# Nanobody mutations against a Mycobacteroides helix-turn-helix domain protein

Target, a helix-turn-helix domain protein from Mycobacteroides: MTQFSPNSPTPTDTLLTVPQALEALKISRTHFYRLRGEGKIKTLQLGARTLVPQREISRLINEALGEAS

Starting nanobody (both chains are numbered sequentially): QVQLQESGGGLVQAGGSLRLSCAASGSTSRILRMGWYRQAPGKQRELVAHSLGNKFTHYADSVKGRFTISRDNAKNTVYLQMNSLKPEDTAVYYCNAAIVYSGIYTYDYWGQGTQVTVSS

Predicted starting complex, target first:
């Protein structure tokens, strides 16, 4: 019986496409790129492709739900 | 189970103002986004404005500067203040809420709509 699975990705390391990020946040593409331009969403650029870490989506959701003060 | 109830629609002359309200009830603890969409006859439903929490708002270009969205999170209520109304704003206005159920999973809920008619 093996003890562990090898190298499984964690939820925080998953990379989403922009359409997947829009579905998670329920926002328009225009709003997404405005937020990126304002520094509110961190993204990774791989050539012409924009990828969004799932951890970043979770952070924005938590911020919108009223984290902190 | 979330229910959305719109109010505040009606008939108004061009240049006038209306304020729409939408109250959410039911399982409302994790409302991510509340907002307003509209649909004119023969057209697709379009975004008017939405707010992620109280922090991030977005408006369609056609209403920017004239409409203001706001939320009262204690009452789970979203408002749309519509100023300088034009006949092309005539539509059924729908309230929408997106609820986070788990992690990054969200579902949309929709109200029944309220008619806004702007006469010249």
């Amino acid at each position: 019986m093996t003890q562990f699975s090898p190298n499984s990705p964690t939820p925080t390391d998953t990379l989403l496409t922009v359409p997947q990020a829009l579905e998670a946040l329920k926002i328009s593409r225009t709003h997404f790129y405005r937020l990126r331009g304002e520094g509110k969403i961190k993204t990774l650029q791989l050539g012409a492709r924009t990828l969004v870490p799932q951890r970043e989506i979770s952070r924005l959701i938590n911020e919108a739900l009223g984290e902190a003060s | 189970q979330v229910q959305l109830q719109e109010s505040g629609g009606g008939l108004v002359q061009a240049g006038g103002s209306l304020r729409l309200s939408c109250a959410a009830s039911g399982s409302t603890s994790r409302i991510l986004r509340m907002g307003w969409y509209r649909q004119a006859p023969g057209k697709q439903r379009e975004l008017v404005a939405h707010s992620l929490g109280n922090k991030f708002t977005h408006y369609a270009d056609s209403v920017k500067g004239r409409f203001t969205i706001s939320r009262d999170n204690a009452k789970n209520t979203v408002y749309l203040q519509m100023n300088s109304l034009k006949p092309e704003d005539t539509a059924v206005y729908y309230c929408n809420a997106a609820i986070v159920y788990s992690g990054i999973y969200t579902y949309d809920y929709w109200g029944q709509g309220t008619q806004v008619t702007v006469s010249s």

Every structure here, and every gain, loss or lack of change, is a computed estimate rather than a measurement.

## T106S

What does T106S do in CDR3, where the starting model is too uncertain to assign contacts? The mutation is predicted to be beneficial and gives the working design. S106 only grazes target A24 and K26, too little to explain the gain.

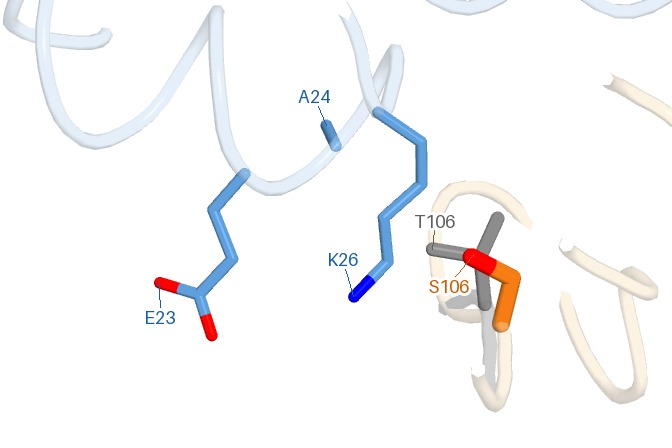
T106S near target E23, A24 and K26, with the old side chain gray, the new one orange and target residues blue. Each close-up shows one of several predicted models, with close polar atoms joined by dashes; the text counts only contacts that most of the models share.

## F56N

In CDR2, F56 rests against target L35, K40, L60 and E63, so can asparagine replace it? The calculation strongly disfavors this step, and F56 stays. No reliable pose emerges, perhaps because a short, neutral amide offers this patch little.

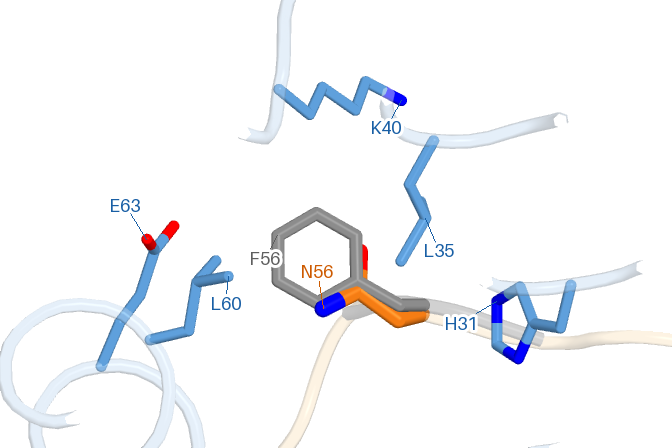
F56N laid onto the earlier design's pose, with target H31, L35, K40, L60 and E63.

## R33V and H58W

R33 in CDR1 lies against target K26 and hydrogen-bonds to its backbone, while H58 in CDR2 meets target T30 and H31. What if they become valine and tryptophan? The pair is predicted to improve binding, and both join the working design.

V33 still touches K26, W58 extends its contacts to target S28, and binder L52 gains target A64. Removing a positive charge beside a lysine may help, as may the broader ring, but their contributions cannot be separated.

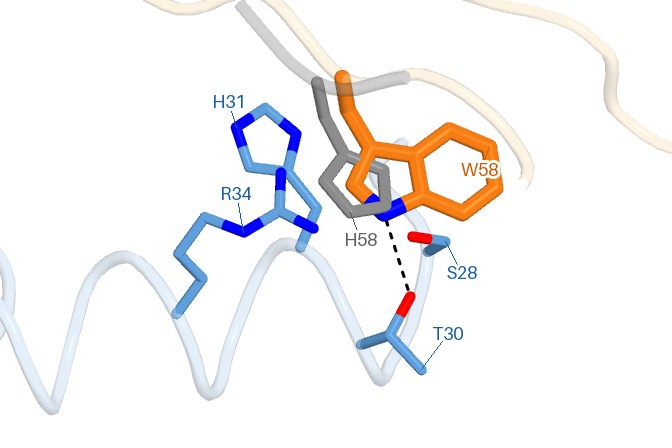
H58W with target S28, T30, H31 and R34.

## I104V

How does valine fare in place of I104, which nestles among target A24, Q54, I57 and I61 from CDR3? It is predicted to be deleterious and is dropped. V104 keeps all four neighbors, and binder S106 gains a hydrogen bond to the backbone of target A24. With one carbon fewer, valine probably fills this largely nonpolar site less snugly.

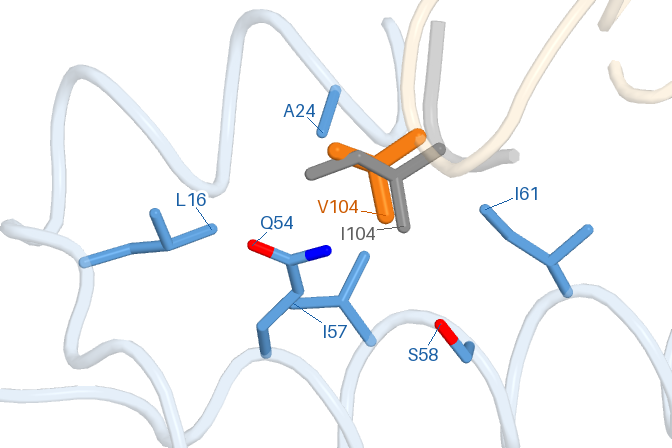
I104V with target L16, A24, Q54, I57, S58 and I61.

## V100F and D108R

In CDR3, V100 skims target I61 and L65, and D108 forms a salt bridge with target K26. What comes of V100F with D108R? Together they are predicted to be neutral, and neither is kept.

F100 presses on I61 and L65, while R108 trades the salt bridge for a hydrogen bond to K26's backbone. Binder L32 and S106 gain contacts, but W58 loses target S28 and I104 loses I61. Gains and losses may cancel.

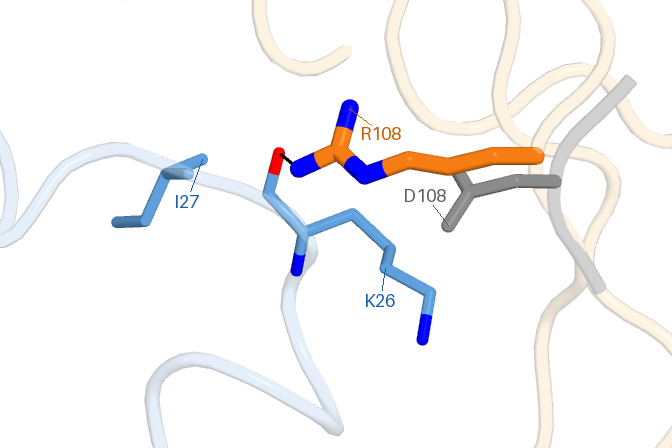
D108R with target K26 and I27.

## L32I and I104V

What if L32 in CDR1, which leans on target L25 and I61, becomes isoleucine while I104V again shortens the side chain facing target A24, Q54, I57 and I61? The combination is predicted to be very damaging and is discarded. The model finds no dependable pose. I104V alone costs less, suggesting that isoleucine's branch near the backbone adds a poor fit at 32.

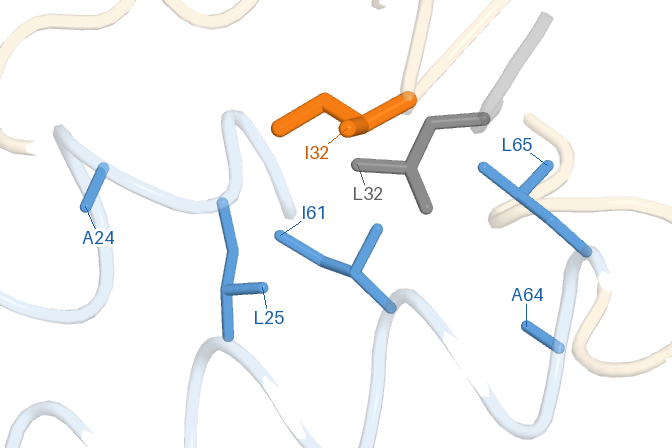
L32I with target A24, L25, I61, A64 and L65.

## F56E

F56 now contacts target L35 and K40, so how does glutamate compare? The calculation favors it, and F56E enters the working design.

E56 keeps both contacts and adds a salt bridge to K40, while binder V100 settles against target L65. The bridge apparently outweighs repulsion from nearby target E38. Asparagine has neither glutamate's charge and reach nor phenylalanine's surface, which may explain its different result.

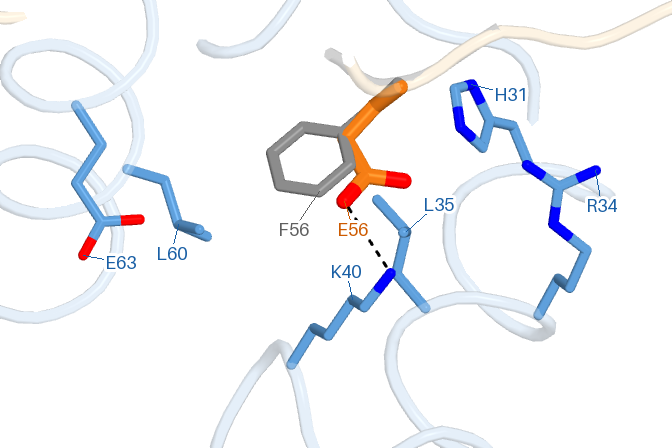
F56E with target H31, R34, L35, K40, L60 and E63.

## T57R

T57 in CDR2 hydrogen-bonds to target R34 through its backbone, so does arginine make a difference? The mutation is predicted to be tolerated, without a gain, and T57 stays. R57 makes the same bond, which plausibly depends little on the side chain.

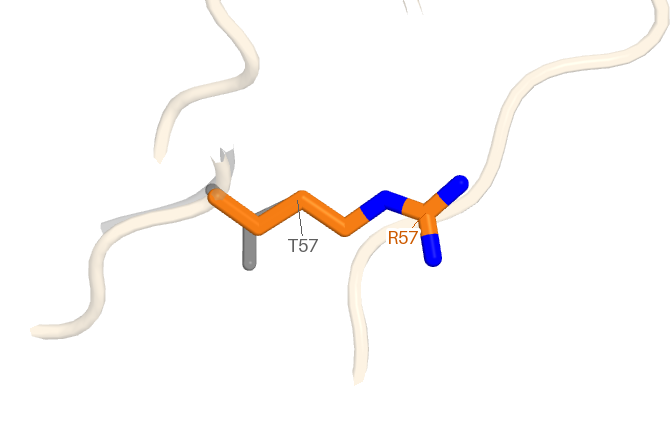
T57R, with no target residue close enough to be drawn.

## T57R and I104S

What happens when T57R, at the backbone link to target R34, accompanies I104S, at the site lined by target A24, Q54, I57 and I61? This step is predicted to impair binding and is set aside.

The R34 link persists, but S104 exchanges its packing for a hydrogen bond to Q54. Binder V100 leaves target L65, and target E67 shifts from binder R30 to N54 and K55. Since T57R alone is neutral, serine is the likelier cause.

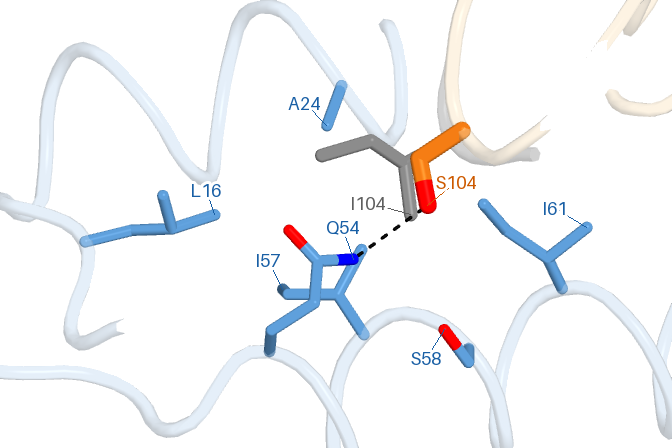
I104S, made alongside T57R, with target L16, A24, Q54, I57, S58 and I61.

## I104S

And how does I104S do alone, replacing the isoleucine against target A24, Q54, I57 and I61? It is predicted to be highly deleterious, so I104 remains.

S104 merely brushes A24, Q54 and I61, though binder V100 picks up I61. A small polar side chain probably leaves the site underfilled. The contacts do not clearly explain why the loss is milder with T57R.

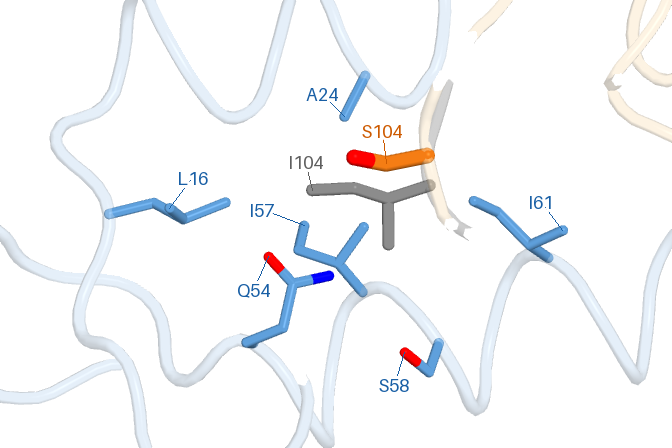
I104S alone, with target L16, A24, Q54, I57, S58 and I61.

## S102T

Does threonine matter at S102, a CDR3 residue with no lasting target contact? The predicted effect is neutral, and the working design is unchanged. T102 also finds no steady partner, so its extra methyl presumably has nothing to grip.

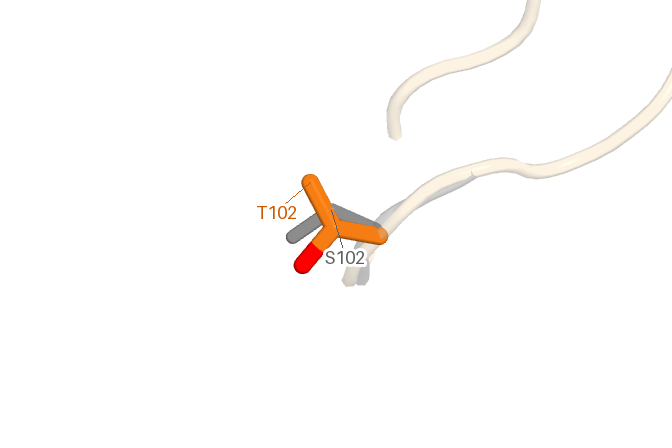
S102T, with no target residue near enough to be shown.

## V33F

Can phenylalanine take over from V33, which sits against target K26? A large predicted impairment of binding leaves valine in place. The variant has no convincing pose. Arginine is long yet gives a pose here, so the ring's rigid breadth may be the obstacle.

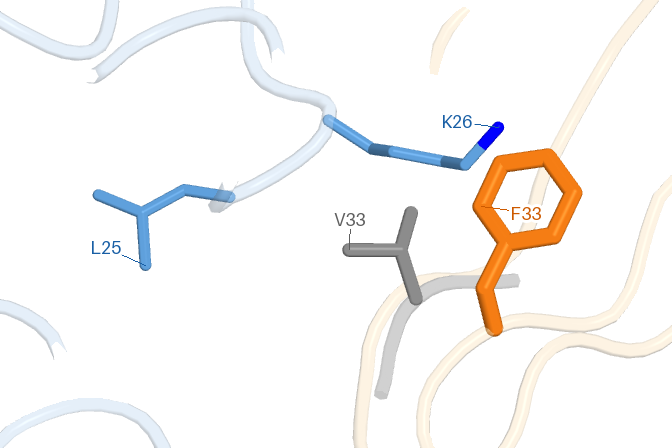
V33F with target L25 and K26.

## R30H

R30 in CDR1 touches target L65 and forms a salt bridge with target E67, so what does histidine change? The mutation is predicted to be tolerated, with no advantage, and is not adopted. H30 keeps L65 but loses the bridge. Binder N54 and K55 make backbone hydrogen bonds to E67, which may compensate.

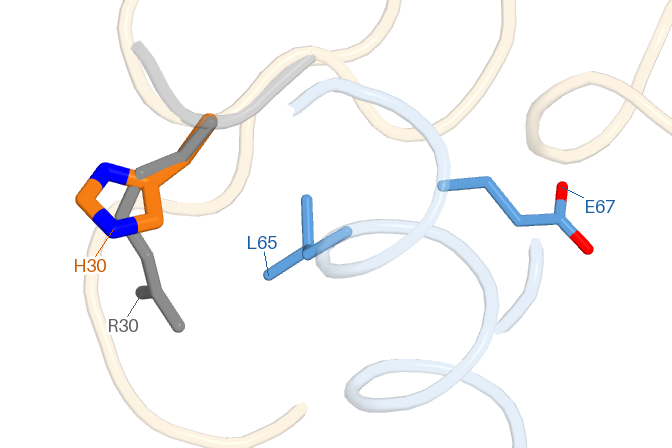
R30H with target L65 and E67.

## L32V

What follows when valine replaces L32 against target L25 and I61? The step is strongly disfavored by the calculation, and leucine is retained.

V32 touches target L65 instead. Binder V33 loses target K26, L52 loses target I27, and E67 on the target passes from R30 to N54 and K55. Valine, like isoleucine, branches near the backbone, so leucine's shape and reach probably help seat the interface.

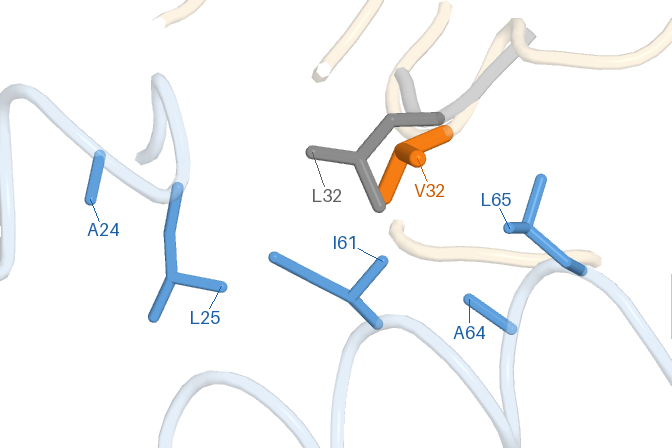
L32V with target A24, L25, I61, A64 and L65.

## R30F

How does phenylalanine do in place of R30, the partner of target L65 and E67? It is predicted to be damaging and is not carried forward.

F30 keeps L65, and binder N54 and K55 engage E67, but binder H50 loses its packing against target H31. Histidine also forfeits the salt bridge, at no evident cost, so the larger, nonpolar ring or the lost H50 contact is a likelier cause.

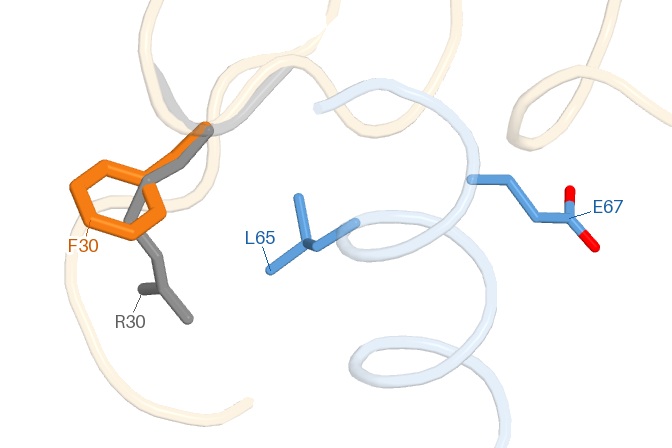
R30F with target L65 and E67.

## G103W

G103 in CDR3 only grazes target I61, so what does tryptophan do there? The calculation heavily disfavors it, and glycine stays.

W103 reaches target T14, L16 and Q54, but neighboring I104 loses target A24 and Q54, and target E67 again moves from R30 to N54 and K55. The added bulk, or the loss of glycine's flexibility, probably unseats I104.

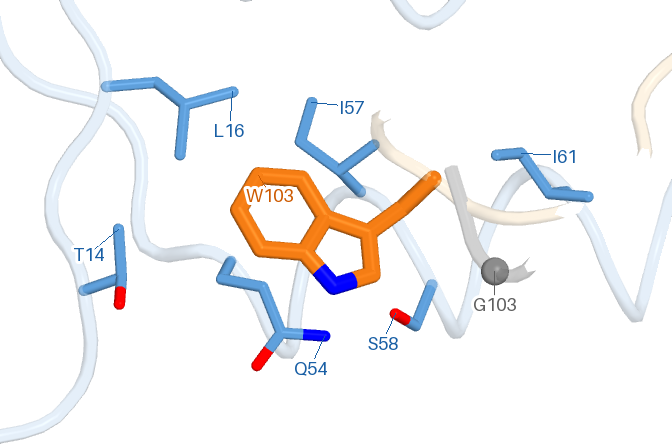
G103W with target T14, L16, Q54, I57, S58 and I61.

## T106S, R33V, H58W and F56E together

Which design comes out best? The one carrying these four mutations is predicted to bind far better than the start, with moderate confidence in its modelled interface.

Final sequence: QVQLQESGGGLVQAGGSLRLSCAASGSTSRILVMGWYRQAPGKQRELVAHSLGNKETWYADSVKGRFTISRDNAKNTVYLQMNSLKPEDTAVYYCNAAIVYSGIYSYDYWGQGTQVTVSS

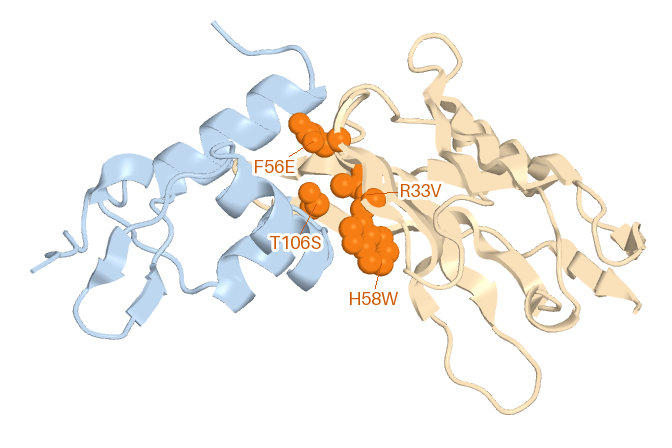
The final complex, with the target pale blue, the binder pale orange and side chains that differ from the start as orange spheres.

So what does this target want from a binder? The predictions favor close-fitting nonpolar side chains on its helices: leucine at 32 against target L25 and I61, and isoleucine at 104 among target A24, Q54, I57 and I61. Binder L52 adds packing on target I27 and A64, as V100 does on L65.

Around these contacts they favor glutamate at 56 for target K40, and valine at 33 beside target K26 together with tryptophan at 58, which joins H50 around target S28, T30 and H31. Serine is preferred to threonine at 106, for unclear reasons. Binder D108 pairs with K26 and R30 with target E67, though neither bridge appears essential. Positions 57 and 102 tolerate the replacements tried.

The calculations argue against shortening 32 or 104, asparagine at 56, phenylalanine at 30 or 33, and tryptophan at 103. New contacts seem to be worth little when they displace the packing of L32 or I104.